Target, a DUF2203 family protein from a Planctomycetota bacterium: MDDLNTTSEVLDVATARQRLTEVRPVVETIMHLAREARATDAQRAEAVRLGDRALENQLNSGLADKRTELQERIRELNRLGAILKDPMNGLIDFYTWAGGDMAFLCWRHGEDTIEYWHGLEDGYPGRRPVAELGEPS

Starting nanobody: QVQLAETGGGLVQPGGARTLSCAASESIDIILARGWYRQAPGKPRELVAEIMTGGGTIYGDSLKGRFTISRDNAANTVNLQMNNLAPEDTALYYCNAAVLEGGNSRRYWGQGTQVTVSS

Backbone model:
Amino acid sequence: MDDLNTTSEVLDVATARQRLTEVRPVVETIMHLAREARATDAQRAEAVRLGDRALENQLNSGLADKRTELQERIRELNRLGAILKDPMNGLIDFYTWAGGDMAFLCWRHGEDTIEYWHGLEDGYPGRRPVAELGEPS
Amino acid sequence: QVQLAETGGGLVQPGGARTLSCAASESIDIILARGWYRQAPGKPRELVAEIMTGGGTIYGDSLKGRFTISRDNAANTVNLQMNNLAPEDTALYYCNAAVLEGGNSRRYWGQGTQVTVSS
């Protein structure tokens, strides 16, 4: 699969909300993997500090496996049009239009549906209600 | 920690072409996305192009069709082919990478490379 020339989707709110059904379980898997990877890395760092090379090698192998699976899940998200922003908190964005400008529709795991957007550089703290995107005149 | 270095800037005649390249340092961390932004004097920084780990690309509105982003995983570079350049494309071009670092997302920026299109 050669995707060097693939163009990402720019979604409206309705399409992104429908896509969320498939996206949500992938995000949950990513959150789980990210937490396990962090825990494994902490154990690996301790093994290094204690000079336990056998445990360090075992943990490095397990960490590599987790990173491989995490990368596959991120690719799955991207195929669904979602962009991972914060794996620990399950934060994703979708590209959208806000007026004539490109922006993000924003969703965090735990929210019922997509209700917020923000500018490309505003991030989660800059979120605004999707009602602001308005209706055509 | 990822370090980014842009090359390929300089003076270009109107209608000309140029390829910018961005090398990233080796890292065991997962790259989420890589891309290019630009900033002209007195204007806000704007998205030029971004390529995600899954291969999807996105372009800024006024730039689609003239610019192409691609990546070379063997060289660990992301390239921006710019065609039919106009004075409005004069800007400092920054490469950028979003990286998953120890379970946290972080964004790194290059120092920027100047592209100047003479009028």

The site spans the target's N-terminal segment, a helical face around Arg67, Ile74 and Asn78, and strands and loops carrying Ile83, Pro87, Tyr95 and Met102. The nanobody meets it with all three CDRs and part of its framework. Residues are numbered sequentially along each chain, without an antibody numbering scheme, and every substitution is in the nanobody. All structures and binding effects here are computed and still need testing at the bench.

## Variant 1: position 53

Thr53→Ala, in CDR2, is predicted to be tolerated, with about the same binding as the start. Threonine only grazes the target's Gln71, Arg75 and Asn78, and alanine sits just as lightly against Ile74, Arg75 and Asn78. With so little contact at stake, trimming the side chain seems to cost little. The starting design stays in place.

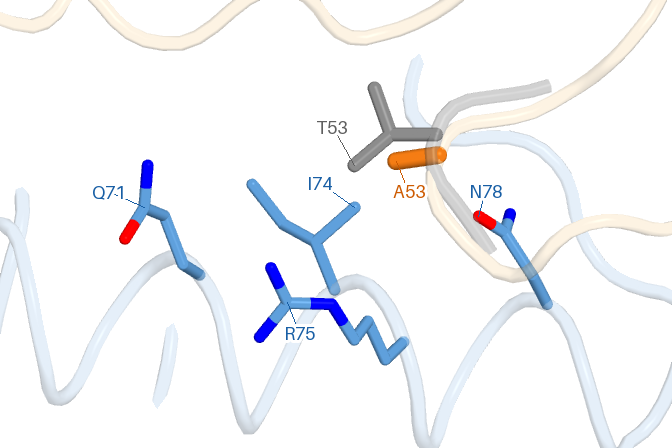
Thr53→Ala beside target Gln71, Ile74, Arg75 and Asn78, with the old side chain gray, the new one orange and the target blue. In every panel, a dashed line is a polar contact in that particular model; the description keeps to bonds found in a majority of the models.

## Variant 2: position 58

Ile58→Leu, in CDR2, is predicted to bind worse and is dropped. Isoleucine packs against the target's Tyr95 and Met102, whereas the leucine variant cannot be placed reliably. The two residues are equally large and similarly hydrophobic, so the likely issue is shape: leucine branches one carbon farther from the backbone.

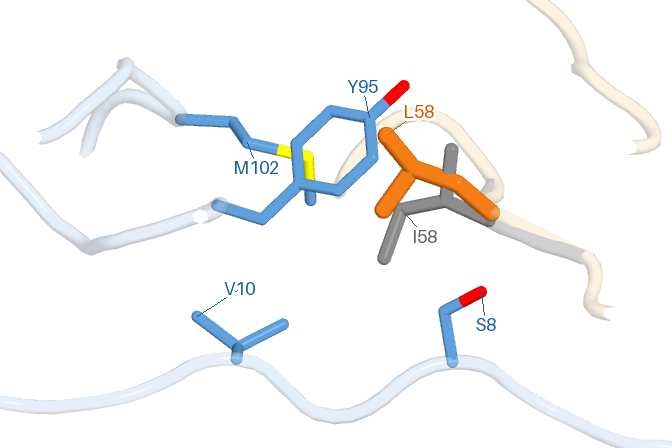
Ile58→Leu, laid onto the earlier design's pose, near target Ser8, Val10, Tyr95 and Met102.

## Variant 3: positions 55 and 57

Gly55→Ile with Thr57→Tyr, both in CDR2, is predicted to impair binding severely. Gly55 brushes target Asp3 and Thr6, while Thr57 pairs backbone to backbone with Thr6 and Ser8 and also hydrogen bonds to Thr6 through its hydroxyl. The variant has no dependable binding geometry. Added bulk may disrupt this close pairing, though the pair alone cannot show which substitution is responsible. Neither is kept.

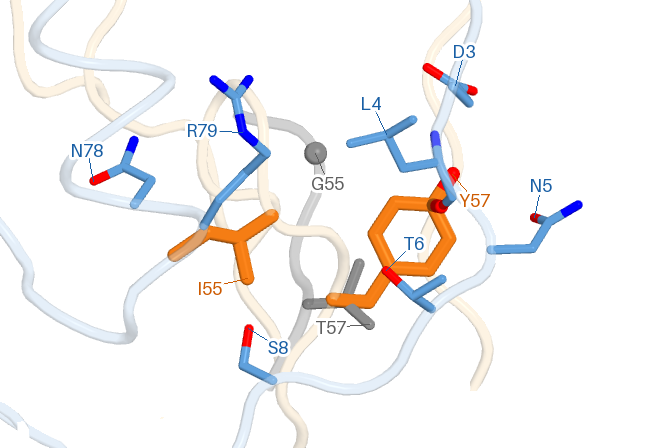
Gly55→Ile and Thr57→Tyr near target Asp3, Asn5, Thr6, Ser8 and Asn78.

## Variant 4: positions 52 and 56

The CDR2 pair Met52→Thr and Gly56→Ser scores about level with the start. Methionine packs on target Asn78 and Ile83; the shorter threonine loses Ile83 but keeps Asn78 and adds a hydrogen bond to it. Ser56 rests against target Ser8, which glycine hardly reaches. Gains and losses may cancel, and the starting sequence stands.

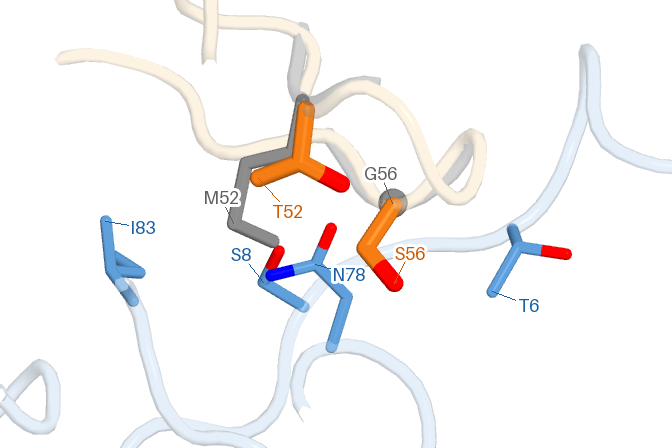
Met52→Thr and Gly56→Ser with target Thr6, Ser8, Asn78 and Ile83.

## Variant 5: positions 55 and 102

Gly55→Arg in CDR2 with Gly102→Pro in CDR3 is computed to be highly unfavorable and is discarded. The glycines make only glancing contact, Gly55 with target Asp3 and Thr6, and Gly102 with target Arg38. How the variant would sit is uncertain. Arginine needs room and proline restricts the backbone, so either could disturb a loop that relies on glycine.

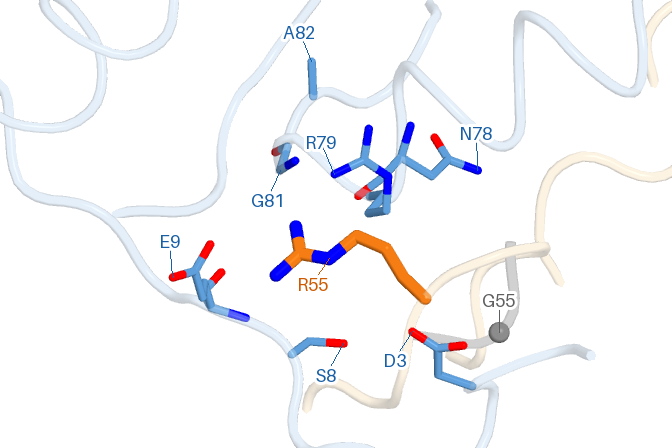
Gly55→Arg near target Asp3, Ser8, Glu9, Asn78 and Arg79.

## Variant 6: positions 56 and 105

Combining Gly56→Leu in CDR2 with Ser105→Arg in CDR3 is predicted to be damaging. Beforehand, Gly56 skims target Thr6 and Ser8, and Ser105 hydrogen bonds to the backbone of target Lys85. No trustworthy pose emerges afterward. Leucine may be too large for a spot that accepts serine, or arginine may sacrifice the hydrogen bond while bringing positive charge toward a lysine. Both are left behind.

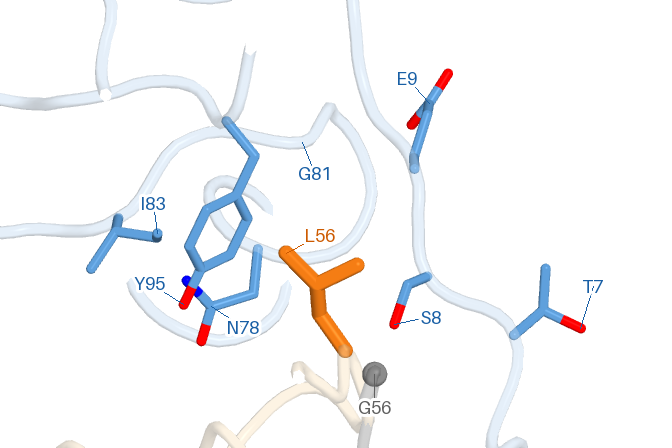
Gly56→Leu near target Ser8, Asn78, Ile83 and Tyr95.

## Variant 7: positions 54 and 103

Gly54→Gln in CDR2 with Gly103→Asp in CDR3 scores far below the start and is rejected. Gly54 makes a backbone hydrogen bond to target Asn78, and Gly103 lies at the edge of target Pro87 and Met88. The new contacts cannot be modelled with confidence. A charged aspartate seems ill suited to those nonpolar neighbors, but glutamine could also be at fault.

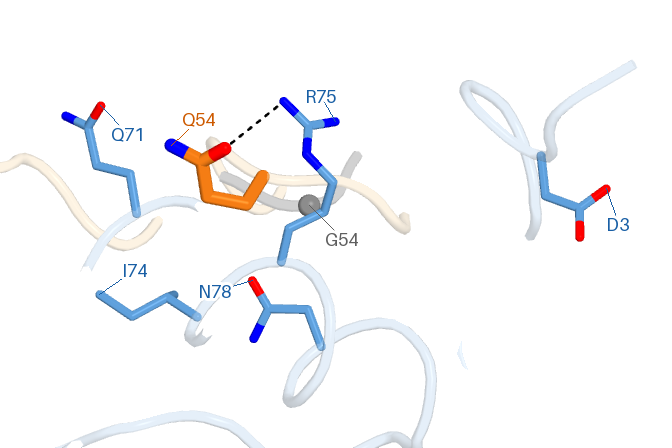
Gly54→Gln beside target Asp3, Gln71, Ile74, Arg75 and Asn78.

## Variant 8: position 57

Thr57→Tyr on its own is predicted to bind worse, so threonine stays. Its hydrogen bonds to target Thr6 and Ser8 give way to an uncertain pose, suggesting that a large ring fits poorly where the backbones meet. The drop is smaller than in variant 3, which implies that Gly55→Ile does additional harm there.

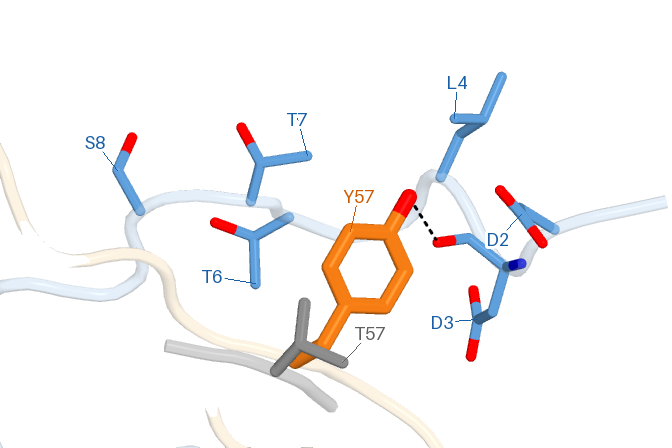
Thr57→Tyr alongside target Asp3, Thr6, Thr7 and Ser8.

## Variant 9: position 52

Met52→Leu, in CDR2, is predicted to improve binding, and this becomes the best design so far. Leucine packs on the same target residues as methionine, Asn78 and Ile83, and elsewhere the backbone of nanobody Ile69 gains a hydrogen bond to target Asn5. The local contacts do not explain the gain, although a less flexible hydrophobic side chain may fill the space at a lower entropic cost.

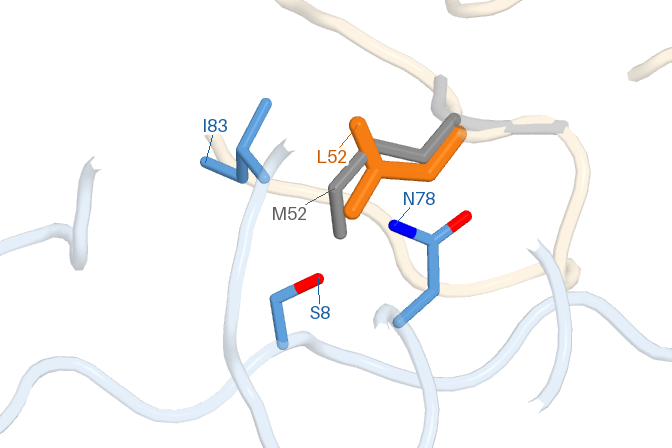
Met52→Leu with target Ser8, Asn78 and Ile83.

## Variant 10: position 52

Leu52→Tyr scores below the best design so far. The ring keeps target Ile83 and reaches Tyr95, but loses Asn78. The nanobody's backbone hydrogen bonds also disappear, from Gly55 to target Thr6 and from Thr57 to Thr6 and Ser8. Tyrosine probably pushes CDR2 out of its pairing with the target's N-terminal segment, and Leu52 is retained.

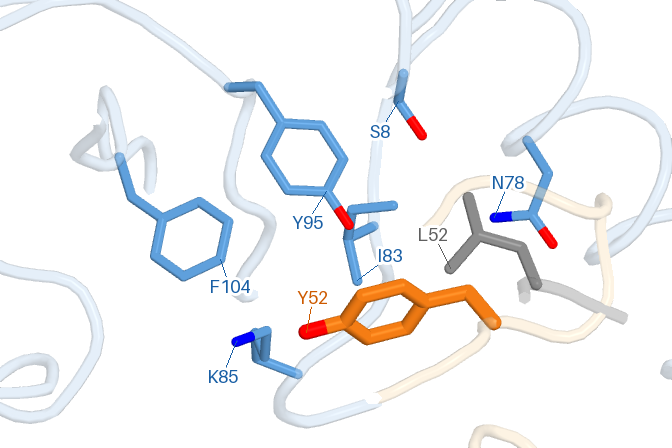
Leu52→Tyr among target Ser8, Asn78, Ile83 and Tyr95.

## Variant 11: position 103

Gly103→Val, in CDR3, is predicted to bind much better. Glycine only just reaches target Arg38, Pro87 and Met88, whereas valine packs against Ala34 and Met88. Its branched hydrocarbon side chain appears to cover a nonpolar patch that glycine leaves open. The best design so far now carries Leu52 and Val103.

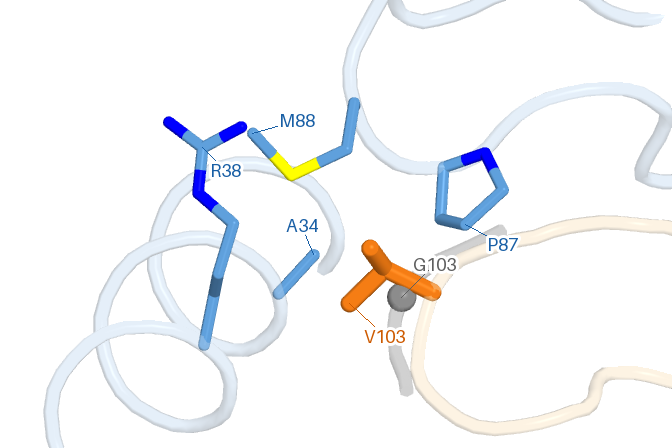
Gly103→Val with target Ala34, Arg38, Pro87 and Met88.

## Variant 12: positions 29 and 100

Asp29→Ala in CDR1 with Leu100→Phe in CDR3 leaves predicted binding essentially unchanged. Position 29 goes from a backbone hydrogen bond with target Arg67 to a faint contact. Phenylalanine keeps leucine's packing on target Pro87 and adds Ala34 and Met88, but nanobody Val103 loses Ala34, so the two may compete for one patch. Among other shifts, nanobody Leu32 trades target Ile74 for Leu84, and nanobody Asp61 approaches the like-charged target Asp101. The pair is not adopted.

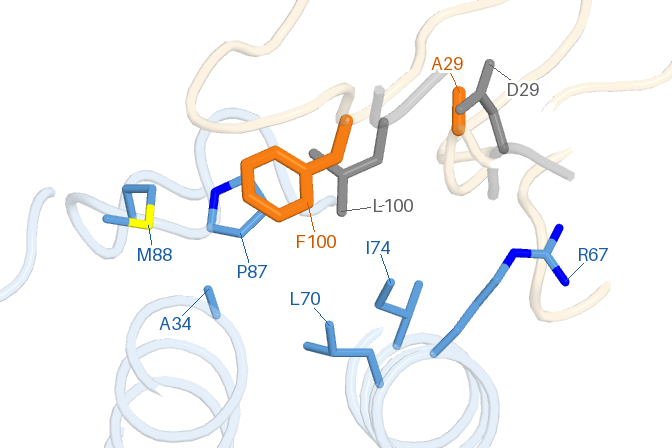
Asp29→Ala and Leu100→Phe with target Ala34, Arg67, Pro87 and Met88.

## Variant 13: position 103

Val103→Ala is computed to be unfavorable relative to the best design so far. Alanine still packs on target Met88 but no longer on Ala34. Together with the glycine comparison, this suggests that the side chain needs enough reach to bridge both residues. Valine stays.

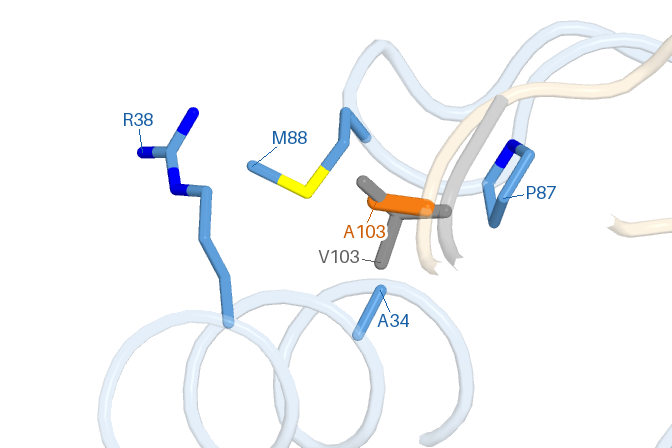
Val103→Ala near target Ala34, Arg38, Pro87 and Met88.

## Variant 14: position 51

Ile51→Asp, at the base of CDR2, is predicted to be very damaging and is set aside. Isoleucine scarcely contacts target Asn5, and aspartate has no lasting target contact. Nanobody Leu47 gains packing on target Tyr95, but Thr57 loses its backbone bond to target Thr6. Direct contacts hardly account for so large a drop. This position usually faces a nanobody's core, where a charge could unsettle the loop's support.

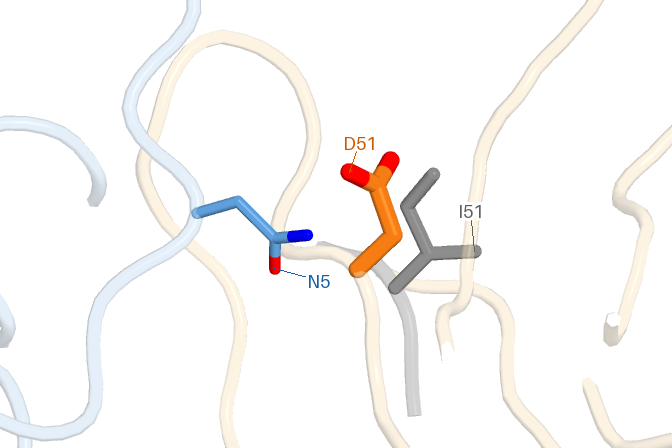
Ile51→Asp near target Asn5.

## Variant 15: positions 54 and 58

The CDR2 pair Gly54→Asn and Ile58→Val is predicted to be strongly advantageous, and both join the best design so far. Asn54 keeps the backbone hydrogen bond to target Asn78, packs on Arg75 and Asn78, and pairs its backbone with Asp3. Val58 gives up target Ser8 but holds Tyr95 and Met102, retaining the branching next to the backbone that leucine lacks.

Elsewhere, nanobody Asp29, Leu32 and Thr53 gain packing on target Arg67, Leu84 and Ile74 respectively, while nanobody Ile28 loses a backbone bond to Arg67. The loops seem to settle differently, and the benefit cannot be assigned to either substitution alone.

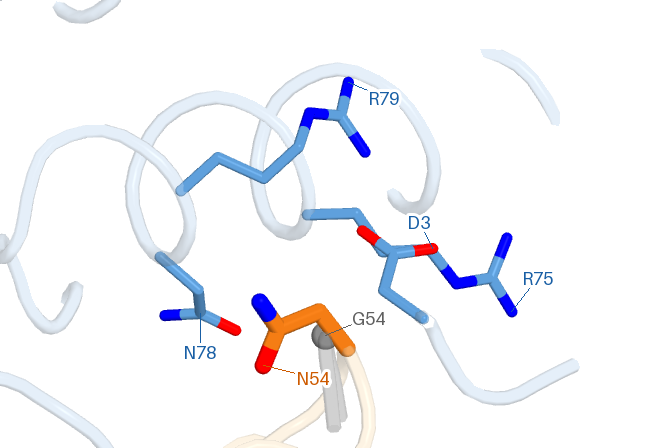
Gly54→Asn with target Asp3, Arg75, Asn78 and Arg79.

## Variant 16: positions 54 and 99

Asn54→Gly in CDR2 with Val99→Ile in CDR3 is predicted to bind worse than the best design so far and is not kept. Glycine preserves the backbone bond to target Asn78 but loses the Asp3 pairing and the packing on Arg75 and Asn78. The packing recently gained by nanobody Asp29, Leu32 and Thr53 goes too, although Ile30 picks up target Ile74 and Thr57 regains a side-chain bond to target Thr6. Neither residue at 99 contacts the target steadily. This points toward a contribution from Asn54, though an indirect effect of Ile99 remains possible.

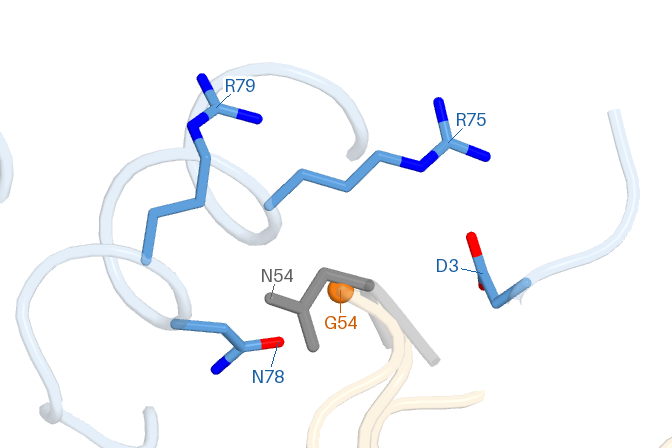
Asn54→Gly beside target Asp3, Arg75, Asn78 and Arg79.

## The resulting design

The best design overall is variant 15, carrying Met52→Leu, Gly54→Asn, Ile58→Val and Gly103→Val. It is predicted to bind far better than the start, with a confidently modelled interface.

Final nanobody: QVQLAETGGGLVQPGGARTLSCAASESIDIILARGWYRQAPGKPRELVAEILTNGGTVYGDSLKGRFTISRDNAANTVNLQMNNLAPEDTALYYCNAAVLEGVNSRRYWGQGTQVTVSS

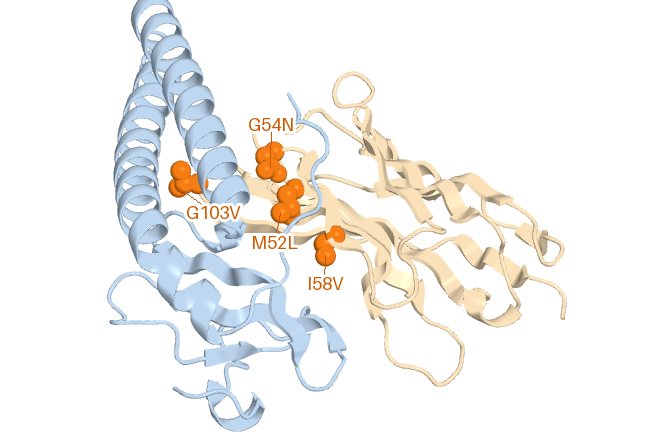
The whole final complex, with the target pale blue, the nanobody pale orange and the side chains that differ from the start as orange spheres.

## What this target wants

The predictions favor a compact CDR2 whose backbone can pair with the target's N-terminal segment, through Thr57 to Thr6 and Ser8 and through Asn54 to Asp3. They favor a medium aliphatic side chain at nanobody position 52, preferably leucine, against target Asn78 and Ile83, and a β-branched hydrophobe at 58 against target Tyr95 and Met102. The support for Asn54 and Val58 comes from paired substitutions. In CDR3, the clearest preference is valine at 103, bridging target Ala34 and Met88.

Around these, the modelled interface uses hydrophobic nanobody residues Ile30, Leu32 and Leu100 against target Leu70, Ile74 and Pro87. Nanobody Glu50 hydrogen bonds to target Tyr95, and Ser105 to the backbone of Lys85. Framework Arg45 and Arg71 form salt bridges with target Glu121 and Asp2, although neither is varied here.

The predictions argue against tyrosine at 52 or 57, leucine at 58, aspartate at 51 and anything smaller than valine at 103. Large side chains at 55 and 56, glutamine at 54 and aspartate at 103 also look best avoided, with the caution that each appears only alongside another substitution.